Scientist: The target is signal peptidase I from an unclassified Candidatus Omnitrophota organism, possibly just one domain of it.

Its sequence is: MLFFLFVISPSQLIGSYVKSNVIEAYKIPSGTMMPTLMIGDRIFVNKTIYKQSEPKRGDVAVFIAPDKFDKNYIKRVVGLPGETIEIKDGKALINGVVITEPAVFRKNHYYNAGEYAKAGQPVKIPEDSYFVLGDNSGASKDSRYLGFIPRKSFIGKATKIFYPFNRSSPIN

The starting minibinder, 73 residues long, is: DEEKERLIAFILALMEAVAKENGKEVTEEDIKKVREAAEKGPDAVFEYFDEYALRVYPELGKRLLENRKFYDF

This is the structural model for those sequences.
């Protein structure tokens, strides 16, 4: 109760969740986004942001995977529509330039793997699609394997860990 | 124990908000069940809240149960 009240009241949270359809709560079941999201973390997802604006580089986004349309996935947006992405020396390059912001891109190590991230083979992202990666590259089946995520598949942006309380924080 | 009591307080506050929205009150039996669930672990506490919500505020409860369908590679 105490730590939660610094931001929003219980009544406001319930209203936002049900009546406004603004927020969804999820429990993280796997380690694909470690250390950003740990197994058992409970997070809030903003479901309205992508109705009003486009996914941005660095967003932790929830979407429906191309091959399993009734399942929610969570990954980080790395490549934007029309960009060329390559993974080289453990880093993501956009249009030939290593991305370094937000800071997570400096911390993450990305492995070449799958059809869409072969060493030395940059790929062009379609104008209506995104390239997503898990923060825990060795444990993530992401765009390197799945290919590009269509804009229409995006459900919302993960914004906050609310439980466990010692991990409660904005998601960056 | 401190983390457990914080979770109990958090969930009871949410249950009170749910009950108030629906013209009801949280009962002593509900409080007892939350505390019993807390002895099993935090997942049991959240599961009890989901079930409470389904009973008292079905629109909310249905959405909470649907959000358990989270798939990851």
């Amino acid at each position: 109760m105490l730590f939660f009240l610094f931001v929003i009241s219980p009544s406001q949270l319930i209203g936002s969740y049900v009546k406004s359809n603004v927020i969804e709560a999820y429990k993280i079941p796997s380690g694909t986004m470690m250390p950003t999201l740990m197994i058992g973390d409970r997070i809030f997802v903003n479901k309205t942001i992508y109705k009003q604006s486009e996914p941005k580089r660095g967003d932790v986004a929830v979407f429906i995977a191309p091959d399993k349309f009734d399942k929610n996935y969570i990954k980080r947006v790395v490549g934007l529509p029309g960009e060329t992405i390559e993974i080289k020396d453990g880093k993501a390059l956009i249009n030939g330039v290593v991305i370094t912001e937000p800071a997570v891109f400096r911390k993450n190590h990305y492995y070449n793997a799958g059809e869409y991230a072969k060493a030395g083979q940059p790929v062009k992202i379609p104008e209506d699609s995104y390239f997503v990666l898990g923060d825990n590259s060795g444990a993530s089946k992401d765009s390197r394997y799945l290919g590009f995520i269509p804009r229409k598949s995006f459900i919302g942006k993960a914004t906050k860990i609310f439980y466990p309380f010692n991990r409660s924080s904005p998601i960056n | 124990d401190e983390e457990k009591e914080r979770l109990i307080a958090f969930i009871l506050a949410l249950m009170e908000a749910v009950a108030k929205e629906n013209g009801k009150e949280v009962t002593e039996e509900d409080i007892k069940k939350v505390r019993e669930a807390a002895e099993k672990g935090p997942d049991a506490v959240f599961e009890y809240f989901d079930e409470y919500a389904l009973r008292v505020y079905p629109e909310l409860g249905k959405r909470l149960l649907e959000n358990r369908k989270f798939y990851d590679f």

What is the site like?

Colleague: A largely hydrophobic surface meets the binder's helices, while neighbouring strands and loops receive its C-terminal tail. Nothing here is measured; both the structures and the effects on binding are computed predictions.

Scientist: Is E66L/F73E, in the tail, harmful or helpful?

Colleague: Helpful, the predictions say, so this mutant becomes the incumbent, the design to build on and beat. Binder Glu66 has no lasting contact, whereas Leu66 makes a backbone hydrogen bond to target Arg42. Binder Phe73 lies against target Tyr73 and Lys141; glutamate instead forms a salt bridge with Lys141 and backbone hydrogen bonds with it and target Lys75. Either replacement could be responsible.

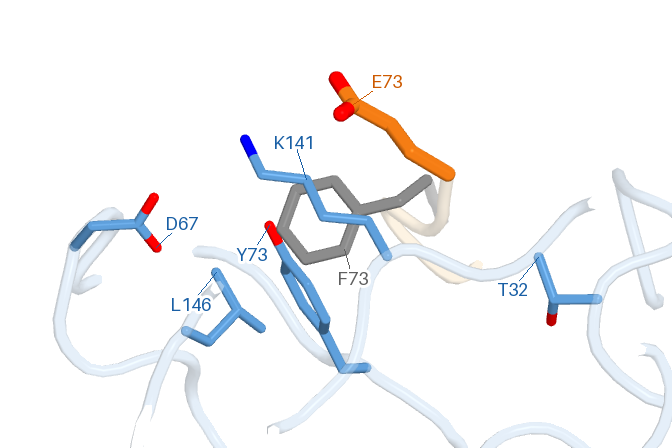
F73E near target Tyr73 and Lys141, with the old side chain gray, the new one orange and target residues blue. Throughout, dashed lines are the polar contacts of just the one model drawn; the text goes by what most predictions agree on, which may be fewer bonds.

Scientist: Does F70D bring about stronger binding than the incumbent's?

Colleague: No, predicted binding weakens. The tail's Phe70 nestles among target residues including Tyr26, Ile28, Pro29, Val62 and Ile74. Aspartate keeps only Tyr26, and binder Tyr71 loses its backbone pairing with target Asn72. A short, charged side chain probably suits this greasy pocket poorly.

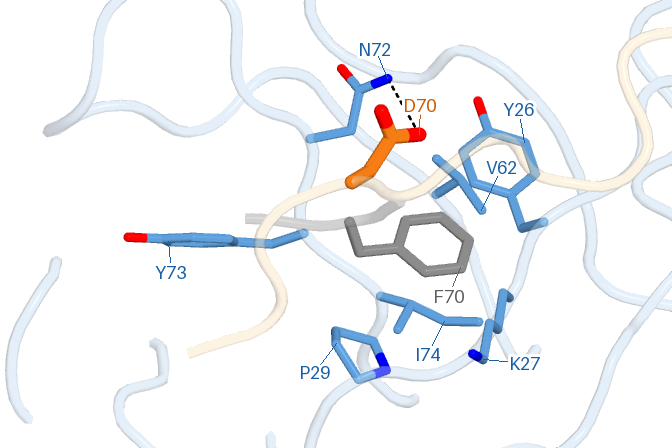
F70D with target Tyr26, Pro29, Val62 and Ile74.

Scientist: With D72S/E73Y at its tip, would the binder hold on more firmly?

Colleague: No, about as firmly in the model, so the incumbent stays. Binder Ser72 gives up aspartate's hydrogen bond to target Thr32 and salt bridge with Lys75, but makes a backbone hydrogen bond to target Ser30. The new tyrosine loses the salt bridge to target Lys141, yet touches target Tyr73 and adds a backbone bond to Thr32. The trades may cancel.

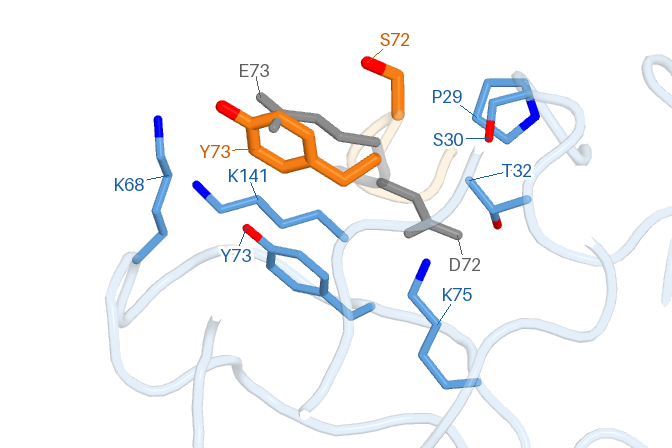
D72S/E73Y with target Ser30, Thr32, Lys75 and Lys141.

Scientist: If L65F goes in, is the complex more or less stable?

Colleague: About equally stable, as computed, and it is not kept. Both leucine and phenylalanine at this tail position only graze target Ala25, so the larger ring presumably has little to grip.

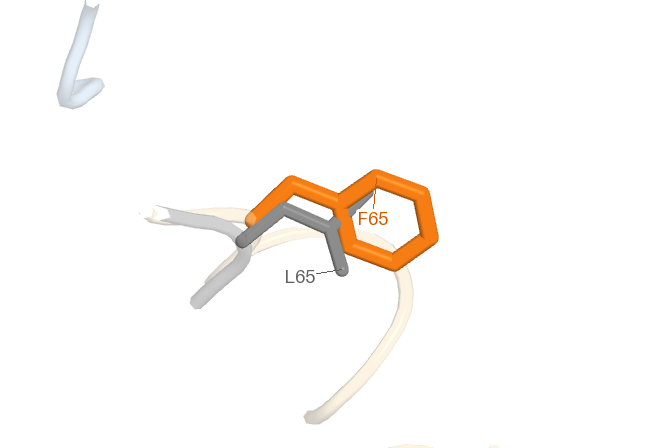
L65F, with no target residue near enough to draw.

Scientist: Is L65F/E73A harmful or helpful?

Colleague: Neither, by prediction, so the incumbent stands. Binder Phe65 again only brushes the target. Binder Ala73 loses the salt bridge to target Lys141 and the backbone bond to Lys75, but still rests against Lys141 and pairs with its backbone. Since L65F alone changes little, the glutamate's charge looks dispensable.

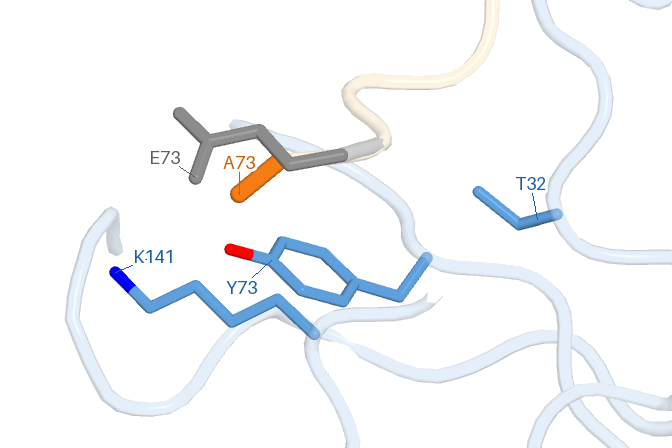
E73A with target Thr32, Tyr73 and Lys141.

Scientist: Does F70L give stronger binding than the incumbent's?

Colleague: Yes, stronger binding is predicted, and it is carried forward. Binder Leu70 no longer reaches target Ile28 or Ile43 but retains Tyr26, Pro29, Val62, Asn72 and Ile74. Nearby, binder Asp72 gains hydrogen bonds to target Ser30 and the Ile74 backbone. A smaller hydrophobic side chain may satisfy the pocket while letting the tail settle better.

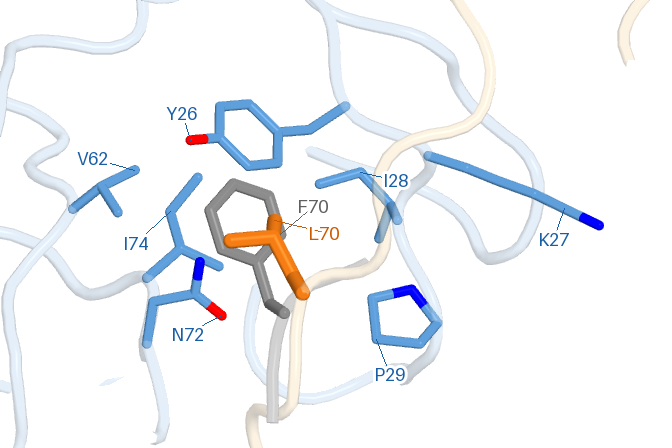
F70L with target Tyr26, Ile28, Pro29, Val62 and Ile74.

Scientist: Would F10W/A17E, in the first helix, make the binder hold on more firmly?

Colleague: Yes, more firmly in the model, making this the incumbent. Binder Phe10 touches target Phe3 and Phe165; tryptophan spans target Pro10, Leu13, Phe162 and Phe165, and its ring NH can bond to the Ile8 backbone. Binder Glu17 extends alanine's contact with target Pro10 to Ser11 and Ile14. Both cover more surface, though their contributions cannot be separated.

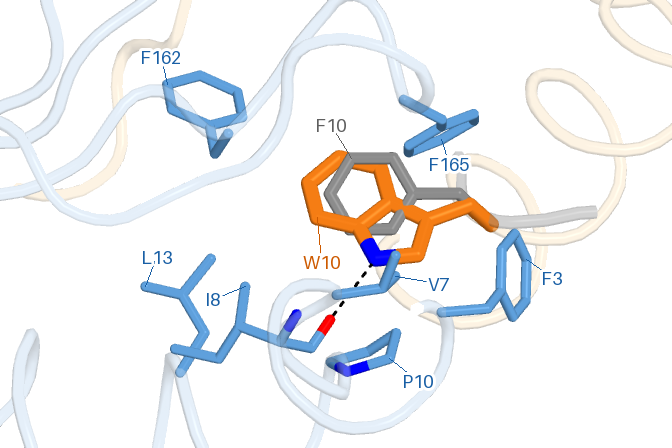
F10W with target Ile8, Pro10, Leu13, Phe162 and Phe165.

Scientist: With R63H/K69R, is the complex more or less stable?

Colleague: Its predicted stability is about the same, so neither is adopted. In the fourth helix, binder Arg63 bonds to the backbone of target Lys19, while histidine bonds to and leans on target Tyr17. Binder Lys69 sits near the like charge of target Lys27, which arginine only skims. Binder Arg68 gains a salt bridge with target Glu24, but the first helix sheds contacts, perhaps evening things out.

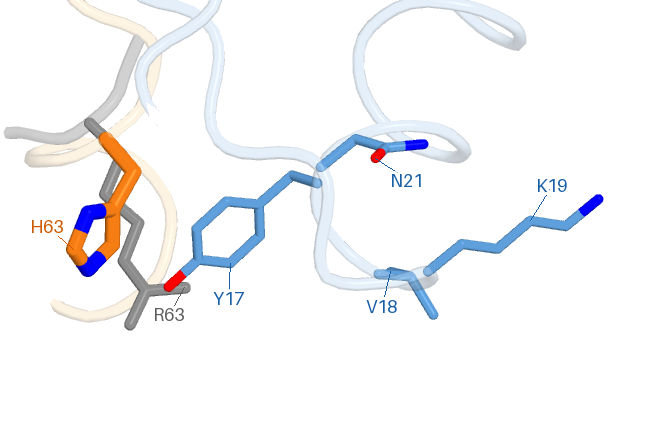
R63H with target Tyr17, Val18, Lys19 and Asn21.

Scientist: Is W10F/L14M harmful or helpful?

Colleague: Harmful, according to the model. Binder Phe10 keeps target Phe165 but loses the Ile8 hydrogen bond and contact with Pro10, Leu13 and Phe162. A helical turn away, binder Met14 touches the same residues as leucine. That points toward the loss of tryptophan, without isolating it.

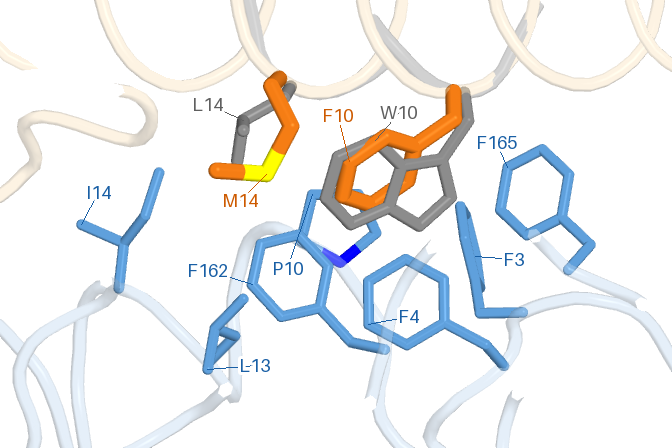
W10F/L14M with target Pro10, Leu13, Ile14, Phe162 and Phe165.

Scientist: Does R6M/R68M bring stronger binding than the incumbent's?

Colleague: Yes, computed binding strengthens, and this mutant takes over. In the first helix, Met6 meets target Phe3 and Phe165, as arginine does. In the tail, Met68 stays against target Glu24 and Tyr26, but its backbone pairing moves from target Lys27 to Ala25. Binder Glu3 also gains a hydrogen bond to target Tyr163. Uncharged side chains may suit these partly aromatic surfaces, though neither replacement earns sole credit.

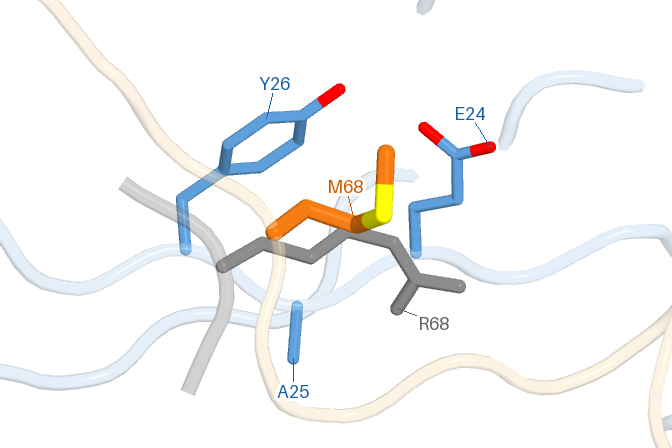
R68M with target Glu24, Ala25 and Tyr26.

Scientist: Would the binder grip more firmly with R63Y?

Colleague: No, far less firmly, by prediction. Binder Arg63 hydrogen-bonds to the backbone of target Val18 and Lys19, and its own backbone pairs with target Ile23. Tyrosine loses all this and merely rests on target Asn21. Its long, rigid aromatic side chain may fit badly where the target's helix gives way to a strand.

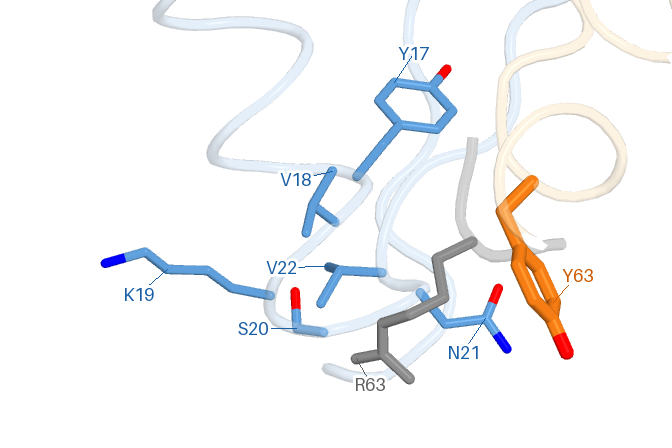
R63Y with target Val18, Lys19 and Asn21.

Scientist: If E3D/L66K goes in, is the complex more or less stable?

Colleague: Much less stable, as modelled. Near the binder's N-terminus, the shorter Asp3 keeps the hydrogen bond to target Tyr163 but no longer lies against it. Binder Leu66 touches target Ala25, whereas lysine finds no steady partner, and binder Arg63 loses its bonds to target Val18 and Ile23. Lysine may unsettle this stretch, though either replacement could contribute.

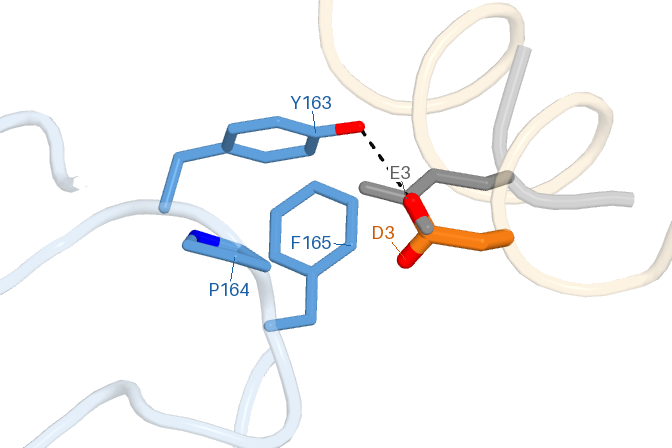
E3D with target Tyr163, Pro164 and Phe165.

Scientist: Is D43H, in the third helix, harmful or helpful?

Colleague: Harmful, the prediction suggests. Binder Asp43 forms salt bridges with target Lys27 and Arg42, while histidine hardly reaches Arg42. Removing the negative charge facing this positive patch is the likely cost.

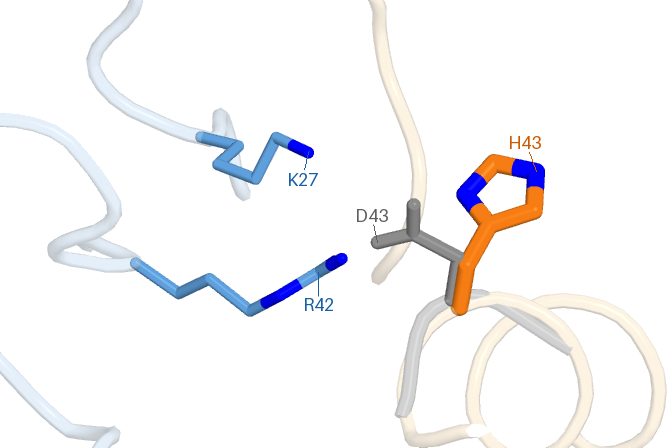
D43H with target Lys27 and Arg42.

Scientist: Does F46M/R63H produce stronger binding than the incumbent's?

Colleague: No, expected binding roughly matches it, so the incumbent remains. In the third helix, Met46 retains phenylalanine's contacts with target Arg42 and Phe162 but loses Tyr163. Binder His63 loses the bond to target Lys19, keeps those to Val18 and Ile23, and settles against Val18 and Val22. Each may preserve enough of the original role.

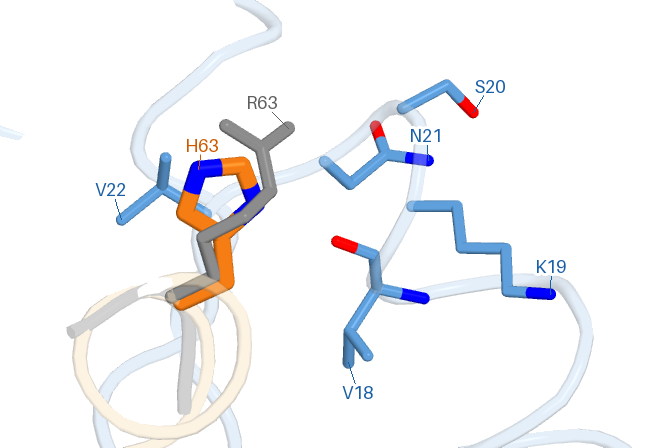
R63H with target Val18, Lys19 and Val22.

Scientist: Would L70F make the binder hold on more firmly?

Colleague: No, the modelled hold is far weaker. Binder Leu70 contacts target Tyr26, Pro29, Asn72, Tyr73 and Ile74, but phenylalanine now makes no lasting contact, and binder Lys69 and Tyr71 lose their backbone bonds to Asn72. This part of the tail seems to lift away. The contacts don't explain why phenylalanine occupies the pocket in earlier designs but not here.

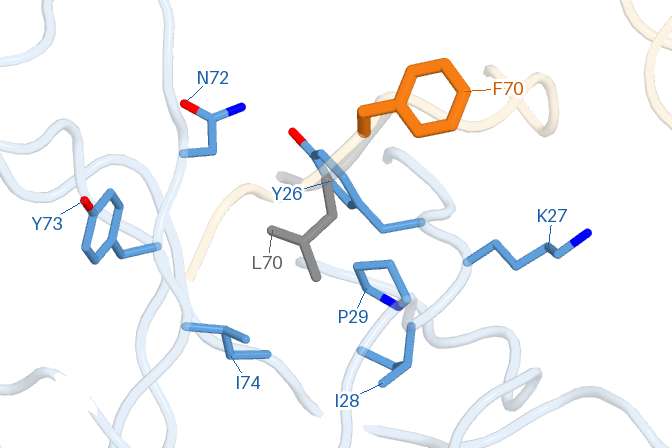
L70F with target Tyr26, Pro29, Asn72 and Ile74.

Scientist: With E3R/L14K in the first helix, is the complex more or less stable?

Colleague: Far less stable, by prediction. Binder Arg3 loses glutamate's hold on target Tyr163. Binder Leu14 lies against target Pro10 and Ile14, while lysine only grazes Ser11 and Ile14, and binder Trp10 loses its bond to target Ile8. A charge on this hydrophobic face plausibly displaces the helix, though the two replacements are not separated.

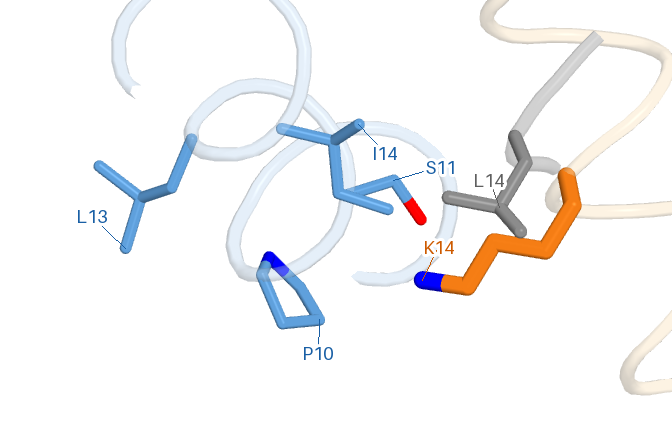
L14K with target Pro10, Ser11, Leu13 and Ile14.

Scientist: Which design comes out best overall?

Colleague: The one carrying R6M/F10W/A17E/E66L/R68M/F70L/F73E. It is predicted to bind far better than the start, with a confidently modelled interface.

Its sequence is: DEEKEMLIAWILALMEEVAKENGKEVTEEDIKKVREAAEKGPDAVFEYFDEYALRVYPELGKRLLLNMKLYDE

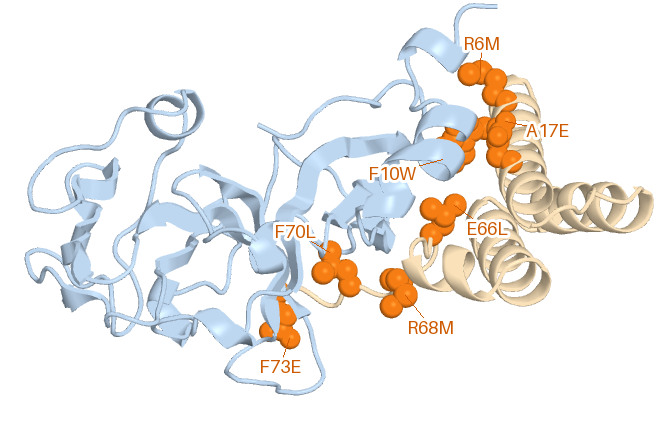
The final complex, with the target pale blue, the binder pale orange and side chains that differ from the start as orange spheres.

Scientist: So what does this target want from a binder?

Colleague: The predictions favor a hydrophobic face on the first helix, with Met6, Trp10 and Leu14 covering the target's surface around Pro10, Ile14, Phe162 and Phe165, flanked by binder Glu3 and Glu17. They also favor Leu66 and Met68 along the target's strand at Ala25. All of that evidence comes from paired replacements.

Single replacements speak more clearly, favoring an acidic binder residue 43 opposite target Lys27 and Arg42, a compact hydrophobic Leu70 in the pocket, and Arg63 bonding to the target's backbone. Histidine appears tolerable at 63, and binder positions 65 and 73 look permissive, probably because they attach mainly through backbone.

The predictions disfavor aspartate or phenylalanine at binder position 70, tyrosine at 63 and histidine at 43. With less certainty about which replacement is to blame, they also argue against changing binder Glu3 or putting lysine at 14 or 66.